The target was an acetyltransferase (GNAT) family protein from Paenibacillus aquistagni.

Target sequence: MSIMPTLTPTDGKDPKVEEFLYQVFYSTKQEEAVSWGFPPEEADSFIRTQWMIRQQAYQLQYPCANTELIIDDHRWIGSLMTVRTEEALHLIDLALLPTYRNQQHGTHIITKLQQDASEHHIPILLHVLAMNPALRLYQRMGFTITGNHEPYLSMQWTMDTGT

Starting minibinder sequence: SDDEEAKKERQKIIDEALKIIEKSGLGGPKAKLKEIKEEAEEIFEGEPIAMVLEPLTEEAFKEIMKELKEKEQ

Predicted structure:
């Protein structure tokens, strides 16, 4: 049973990767947008616009980010975007296709990040919308809330050096 | 100063995002785009700007679509 995903760095400009990243984003937004009861074409246009905003903002704000595909059993199941500085490992975005959620893949990816941060003796920093289910996962993995900037929270994980 | 450089970069990101919103029509009238800009400028302190802007554009979209539904009745 393949429940241990791997990470593969990617060139975000590859059209095949860009299409996959959009599909991951679309899948996270589609159910929500349909629940609002609006016409499908307007919902799709909204999702496309949100995607364009996200991509433009990420490109401008995080030009040196490391983007990796999450792969399980030879399938692309999600993506991970991080920035490592001398001071911290920043988790910018972690997303999985809906059918691969709640199968401990998020846990395995966060564990890999914690190992990397521990090797470099730096914390992991992230931001998450307060209503995002991932908040509980981060708390279970030992992240603590360090700031509240409604509608999002700032969180941090630090290695406990054996006390 | 580094604060002025950070403010310029923040403003560039917000302005580019607003252009996308305006072209899409999702922000509605210019008054609504101004509201989104002002709120984003107040909230964004170097945090992920997409996380600031996405909820604002969602709210604007819902308001516009709700108004359109009311006119059809």

Nothing was measured in the laboratory; all structures and effects were computed predictions.

The first design had threonine in place of binder Ile49, which lay against target Gln61 and hydrogen-bonded to it through the backbone. Relative to the starting design, predicted binding deteriorated sharply. The binder could no longer be placed reliably, suggesting that threonine was too small or too polar here.

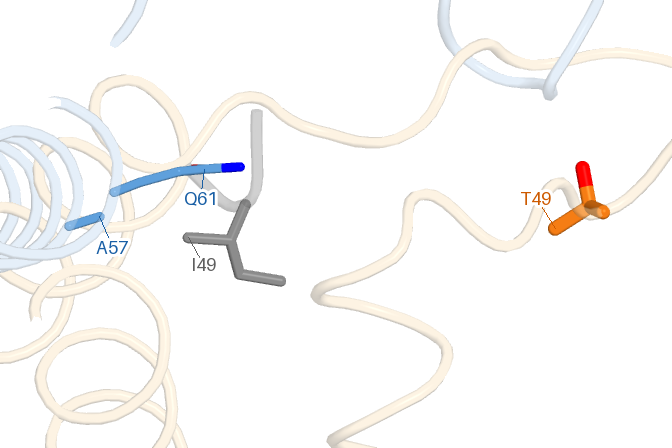
Threonine (orange) in place of Ile49 (gray), overlaid on the earlier pose, with target Ala57 and Gln61 (blue). Each close-up shows one of several predicted models, with close polar atoms joined by dashes; the discussion ignores those that don't recur across predictions.

Phenylalanine was tried in place of Thr57, a residue of the binder's third helix that hydrogen-bonded to target Gln50. Predicted affinity improved greatly, and the mutation was carried forward. The ring packed against target Phe46, Thr49, Gln50 and Ile53, and covering this largely nonpolar helical surface probably outweighed the lost hydrogen bond.

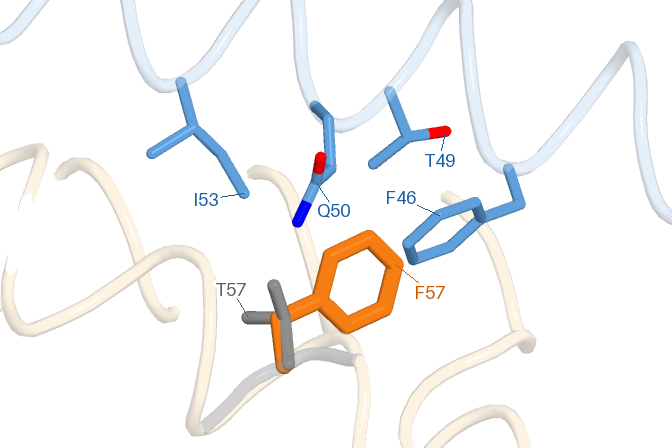
Phenylalanine in place of Thr57, with target Phe46, Thr49, Gln50 and Ile53.

In the binder's first helix, valine was put in place of Ser24, which touched target Thr49. Compared with the best design so far, this was predicted to hinder binding severely. Valine found no lasting partner, and binder Ile20 lost target Ile53 and Gln56, so the branched side chain may have shifted the helix.

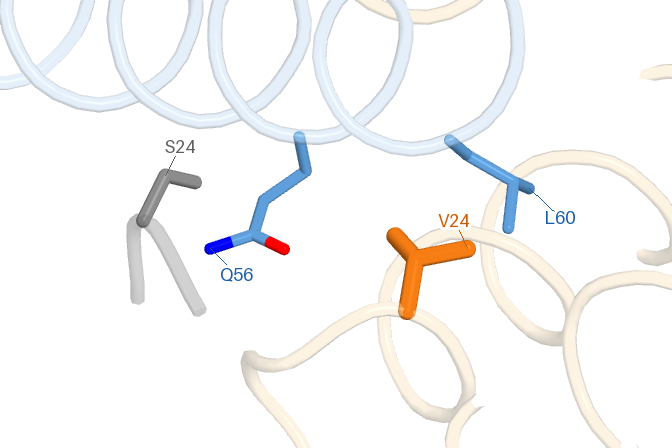
Valine in place of Ser24, with the earlier binder overlaid on the new pose and target Gln56 and Leu60 shown.

Another design had leucine in place of binder Phe57, which contacted target Phe46, Thr49, Gln50 and Ile53. The predicted effect on affinity was strongly detrimental. Leucine kept these partners except Ile53. As threonine had also fared poorly, the site appeared to need the reach of a ring as well as nonpolar character.

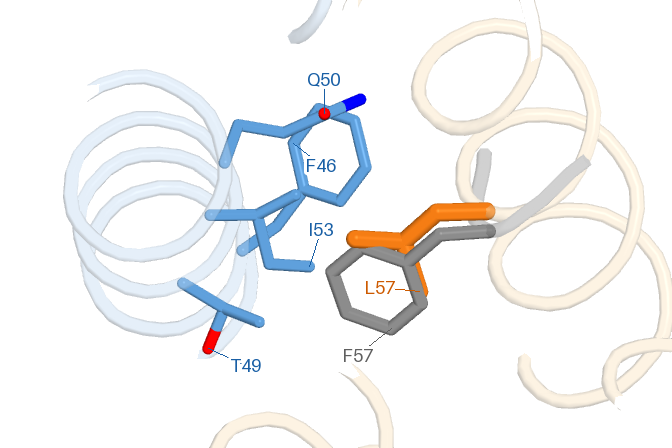
Leucine in place of Phe57, with target Phe46, Thr49, Gln50 and Ile53.

Proline was introduced in place of binder Leu53, which rested on target Ile53. The predicted result was a far looser binder than the best design so far. No dependable arrangement of the complex emerged, plausibly because proline, lacking a backbone amide hydrogen, disrupted the third helix.

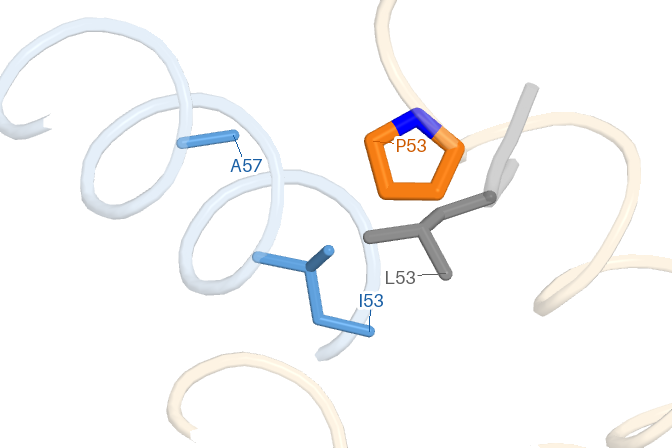
Proline in place of Leu53, with target Ile53 and Ala57.

Arginine was tested in place of binder Phe61, which sat against target Trp36, Phe38, Glu42 and Phe46. The modelled interface was much worse than that of the best design so far. Arginine reached the aromatic residues but not Glu42, and contacts were lost along the binder's first helix. A charged group probably suited this aromatic cluster poorly.

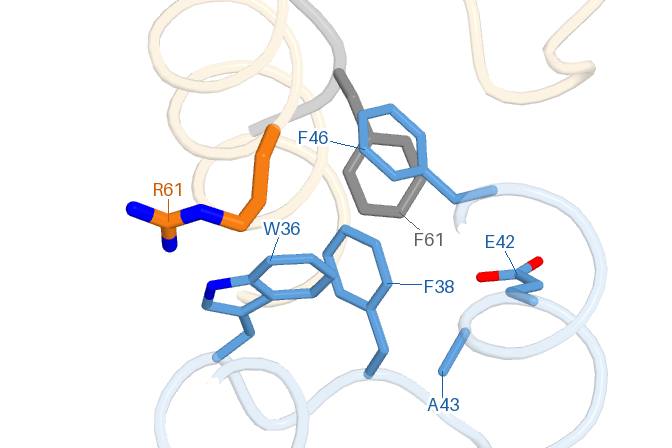
Arginine in place of Phe61, with target Trp36, Phe38, Glu42 and Phe46.

With tyrosine in place of binder Ala50, which touched target Arg54 and Tyr58, predicted binding persisted essentially unchanged, and alanine was kept. Tyrosine additionally reached target Ile53, but binder Glu54 stopped packing against target Gln50 and Arg54, so gains and losses may have cancelled.

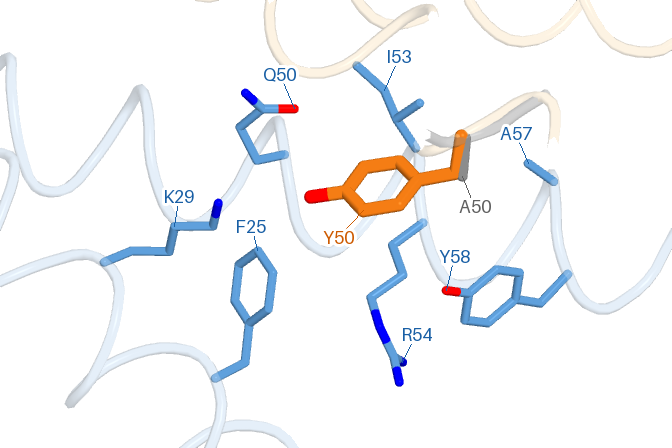
Tyrosine in place of Ala50, with target Gln50, Ile53, Arg54 and Tyr58.

Isoleucine was then put in place of binder Phe61, the ring contacting target Trp36, Phe38, Glu42 and Phe46. Computed affinity diminished greatly versus the best design so far. Isoleucine held only Phe38 and Phe46, and binder Lys62, Met65 and Lys69 also lost contacts. It seemed too small to span the cluster.

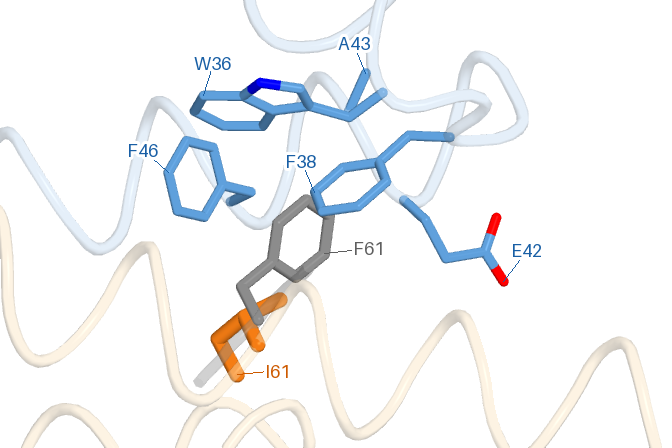
Isoleucine in place of Phe61, with target Trp36, Phe38, Glu42 and Phe46.

In the loop before the binder's third helix, leucine was tried in place of Glu47, which touched and hydrogen-bonded to target Tyr152 and made a backbone hydrogen bond to target Gln61. The mutation was predicted to help binding and joined Phe57 in the best design so far. Leucine kept the backbone bond and lay against target His127 and Tyr152. Nearby, binder Phe44, Gly46 and Pro48 gained contacts with target His149, His127 and Tyr62, respectively. A nonpolar side chain probably let the loop settle against the target's strands.

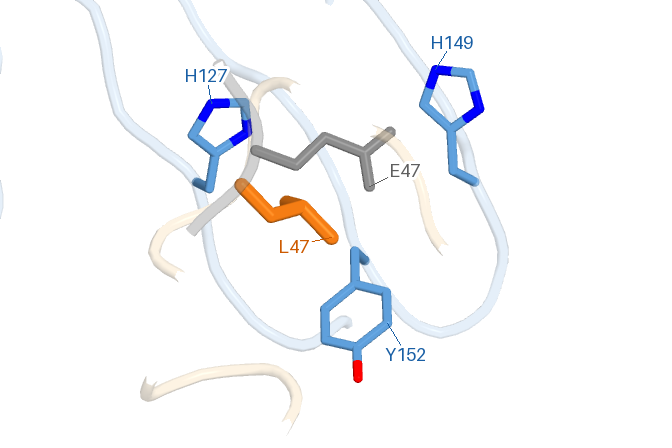
Leucine in place of Glu47, with target His127, His149 and Tyr152.

Arginine in place of binder Glu9, which only grazed target Leu60, had no appreciable effect on predicted affinity and was not kept. Arginine made no persistent contact, suggesting a position too peripheral for charge reversal to matter.

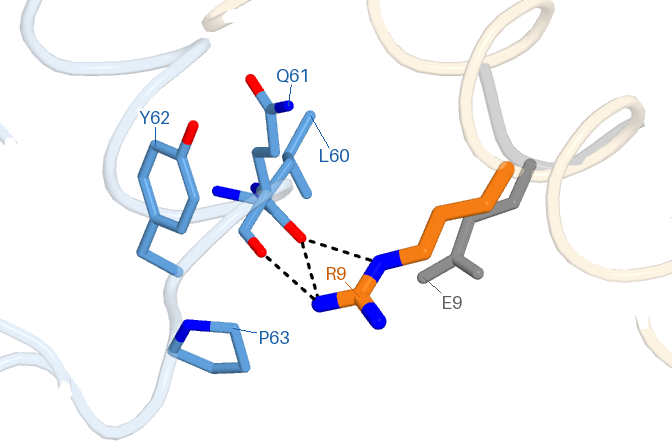
Arginine in place of Glu9, with target Leu60, Gln61, Tyr62 and Pro63.

Isoleucine was examined in place of binder Leu47, which contacted target His127, Tyr152 and, through its backbone, Gln61. Predicted binding was neither tighter nor looser, and leucine stayed. Isoleucine lost the backbone bond but preserved the packing, consistent with nonpolar bulk mattering more than exact shape.

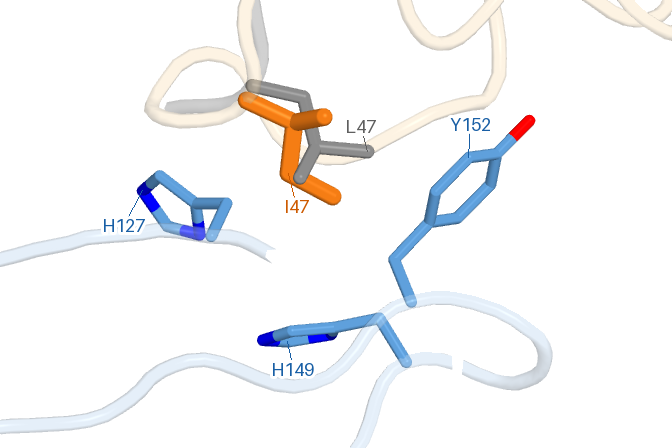
Isoleucine in place of Leu47, with target His127, His149 and Tyr152.

The next design had lysine in place of Ile43, a binder loop residue touching target Tyr152. The modelled interface roughly equalled that of the best design so far, which was retained. Lysine had no stable partner, and binder Leu47 lost its backbone bond to target Gln61, so neither interaction seemed essential.

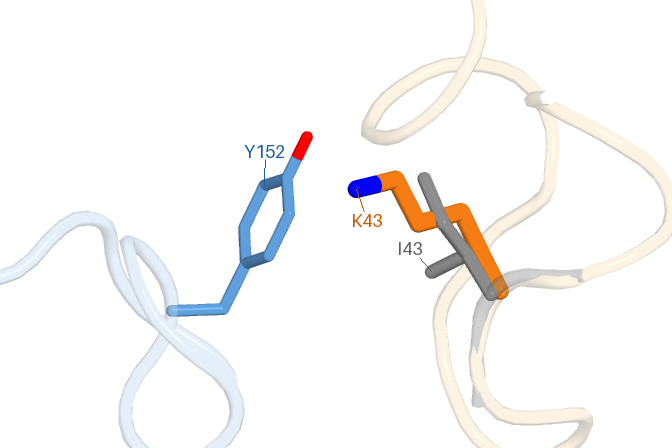
Lysine in place of Ile43, with target Tyr152.

Isoleucine in place of binder Phe61 was tested again, now alongside Leu47, where the ring still met target Trp36, Phe38, Glu42 and Phe46. Relative to the best design so far, predicted binding deteriorated. Trp36 and Glu42 were again out of reach, and the added loop contacts apparently could not compensate.

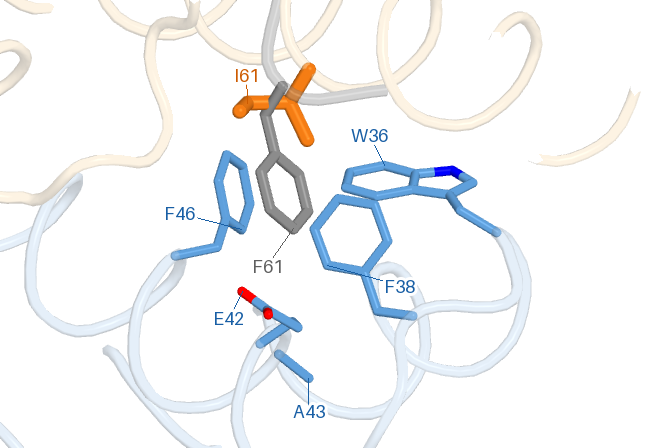
Isoleucine in place of Phe61, with target Trp36, Phe38, Glu42 and Phe46.

With leucine in place of binder Ile20, which lay against target Met52, Ile53 and Gln56, predicted affinity was maintained, and the mutation was not adopted. Leucine, similarly sized and nonpolar, reached the same residues. Elsewhere, a salt bridge from binder Glu54 to target Lys29 disappeared without evident cost.

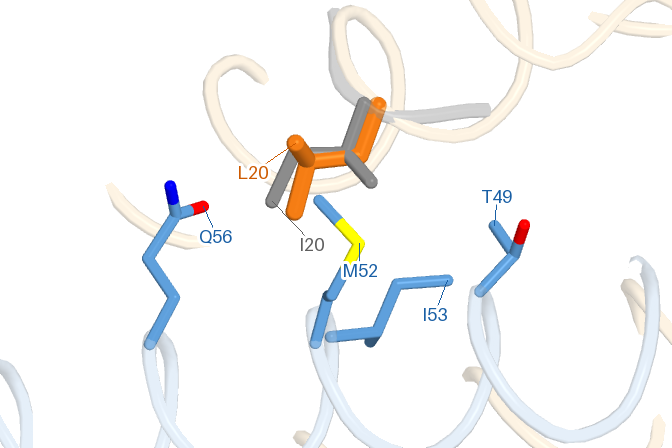
Leucine in place of Ile20, with target Met52, Ile53 and Gln56.

Arginine in place of binder Lys12, which had no regular contact with the target, was predicted to be neutral for binding and was set aside. Arginine preserved the charge and likewise stayed clear of the interface.

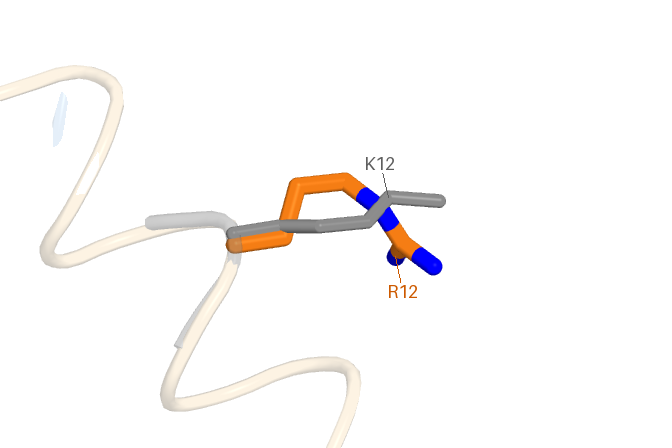
Arginine in place of Lys12, with no target residue near enough to show.

Tyrosine was introduced in place of binder Met51, which touched target His127 and Tyr152. No real effect on affinity was predicted, and methionine remained. Tyrosine kept both contacts, hydrogen-bonded to the backbone of target Ile92 and added a backbone bond to Tyr152. These bonds may only have repaid the cost of removing water from polar groups.

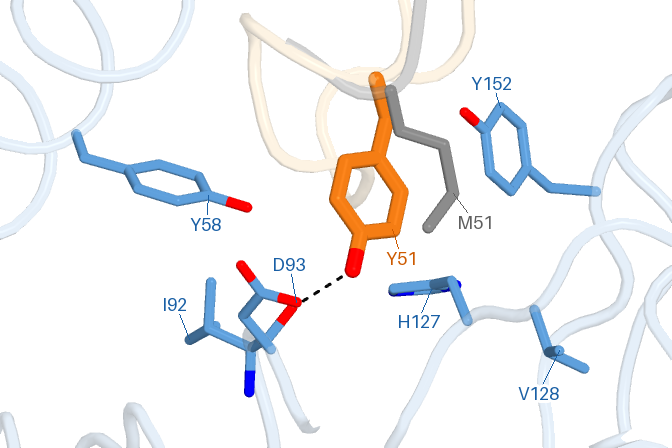
Tyrosine in place of Met51, with target Ile92, His127 and Tyr152.

Glutamine was put in place of binder Glu54, which formed salt bridges with target Lys29 and Arg54 and a backbone hydrogen bond to target Gln50. The design was predicted to bind about as tightly as the best so far, and glutamate was kept. Glutamine lost both bridges but added a hydrogen bond to the backbone of Gln50, suggesting that the charge was dispensable.

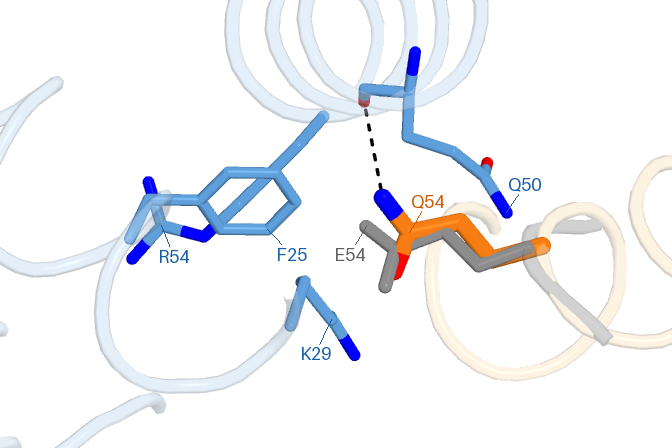
Glutamine in place of Glu54, with target Lys29, Gln50 and Arg54.

With leucine in place of binder Phe44, which rested on target His149, the modelled interface was on a par with the best design so far, and phenylalanine stayed. Leucine maintained the contact, which apparently required no aromatic ring.

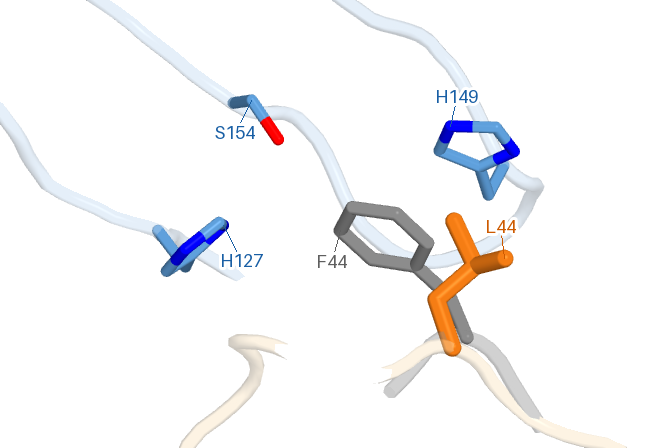
Leucine in place of Phe44, with target His127, His149 and Ser154.

Glutamine was tried in place of binder Ile43, which contacted target Tyr152. Predicted binding remained about the same, and the mutation was not kept. Glutamine merely brushed target His149, Glu150 and Tyr152, implying, as lysine had, that packing here contributed little.

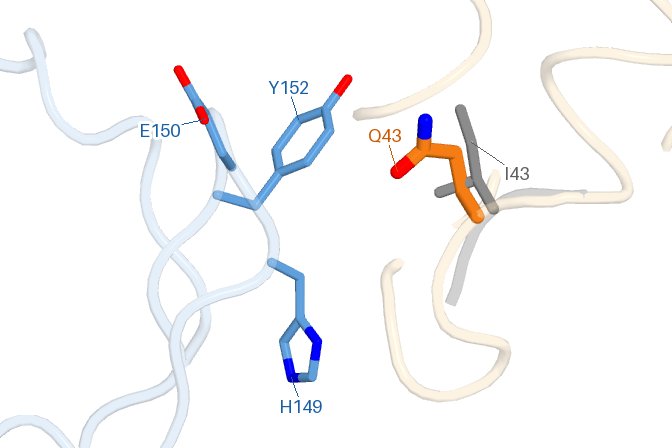
Glutamine in place of Ile43, with target His149, Glu150 and Tyr152.

The best design overall had phenylalanine in place of Thr57 and leucine in place of Glu47. Its interface was modelled with confidence, and its predicted binding was far better than that of the starting design.

Final sequence: SDDEEAKKERQKIIDEALKIIEKSGLGGPKAKLKEIKEEAEEIFEGLPIAMVLEPLFEEAFKEIMKELKEKEQ

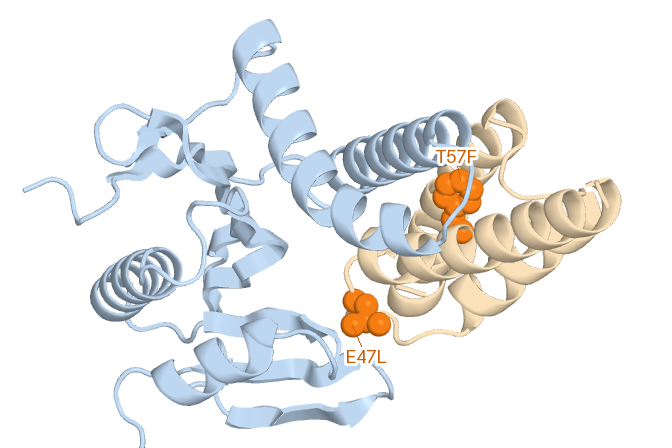
The final complex, with the target pale blue, the binder pale orange, and the mutated side chains Phe57 and Leu47 as orange spheres.

Overall, the predictions favored a binder whose third helix presented two aromatic rings: Phe57 against target Phe46, Thr49, Gln50 and Ile53, and Phe61 against target Trp36, Phe38 and Phe46. They also favored leucine or isoleucine at binder position 47, against target His127 and Tyr152, and the retention of binder Ser24, Ile49 and Leu53, although each of these three was compared with only one alternative. The changes to avoid were smaller aliphatic residues at 57 or 61, arginine at 61, threonine at 49, valine at 24 and proline at 53. Binder positions 9, 12, 20, 43, 44, 50, 51 and 54 tolerated the mutations tried. Well-fitted nonpolar packing appeared to matter more to predicted affinity than salt bridges or additional side-chain hydrogen bonds.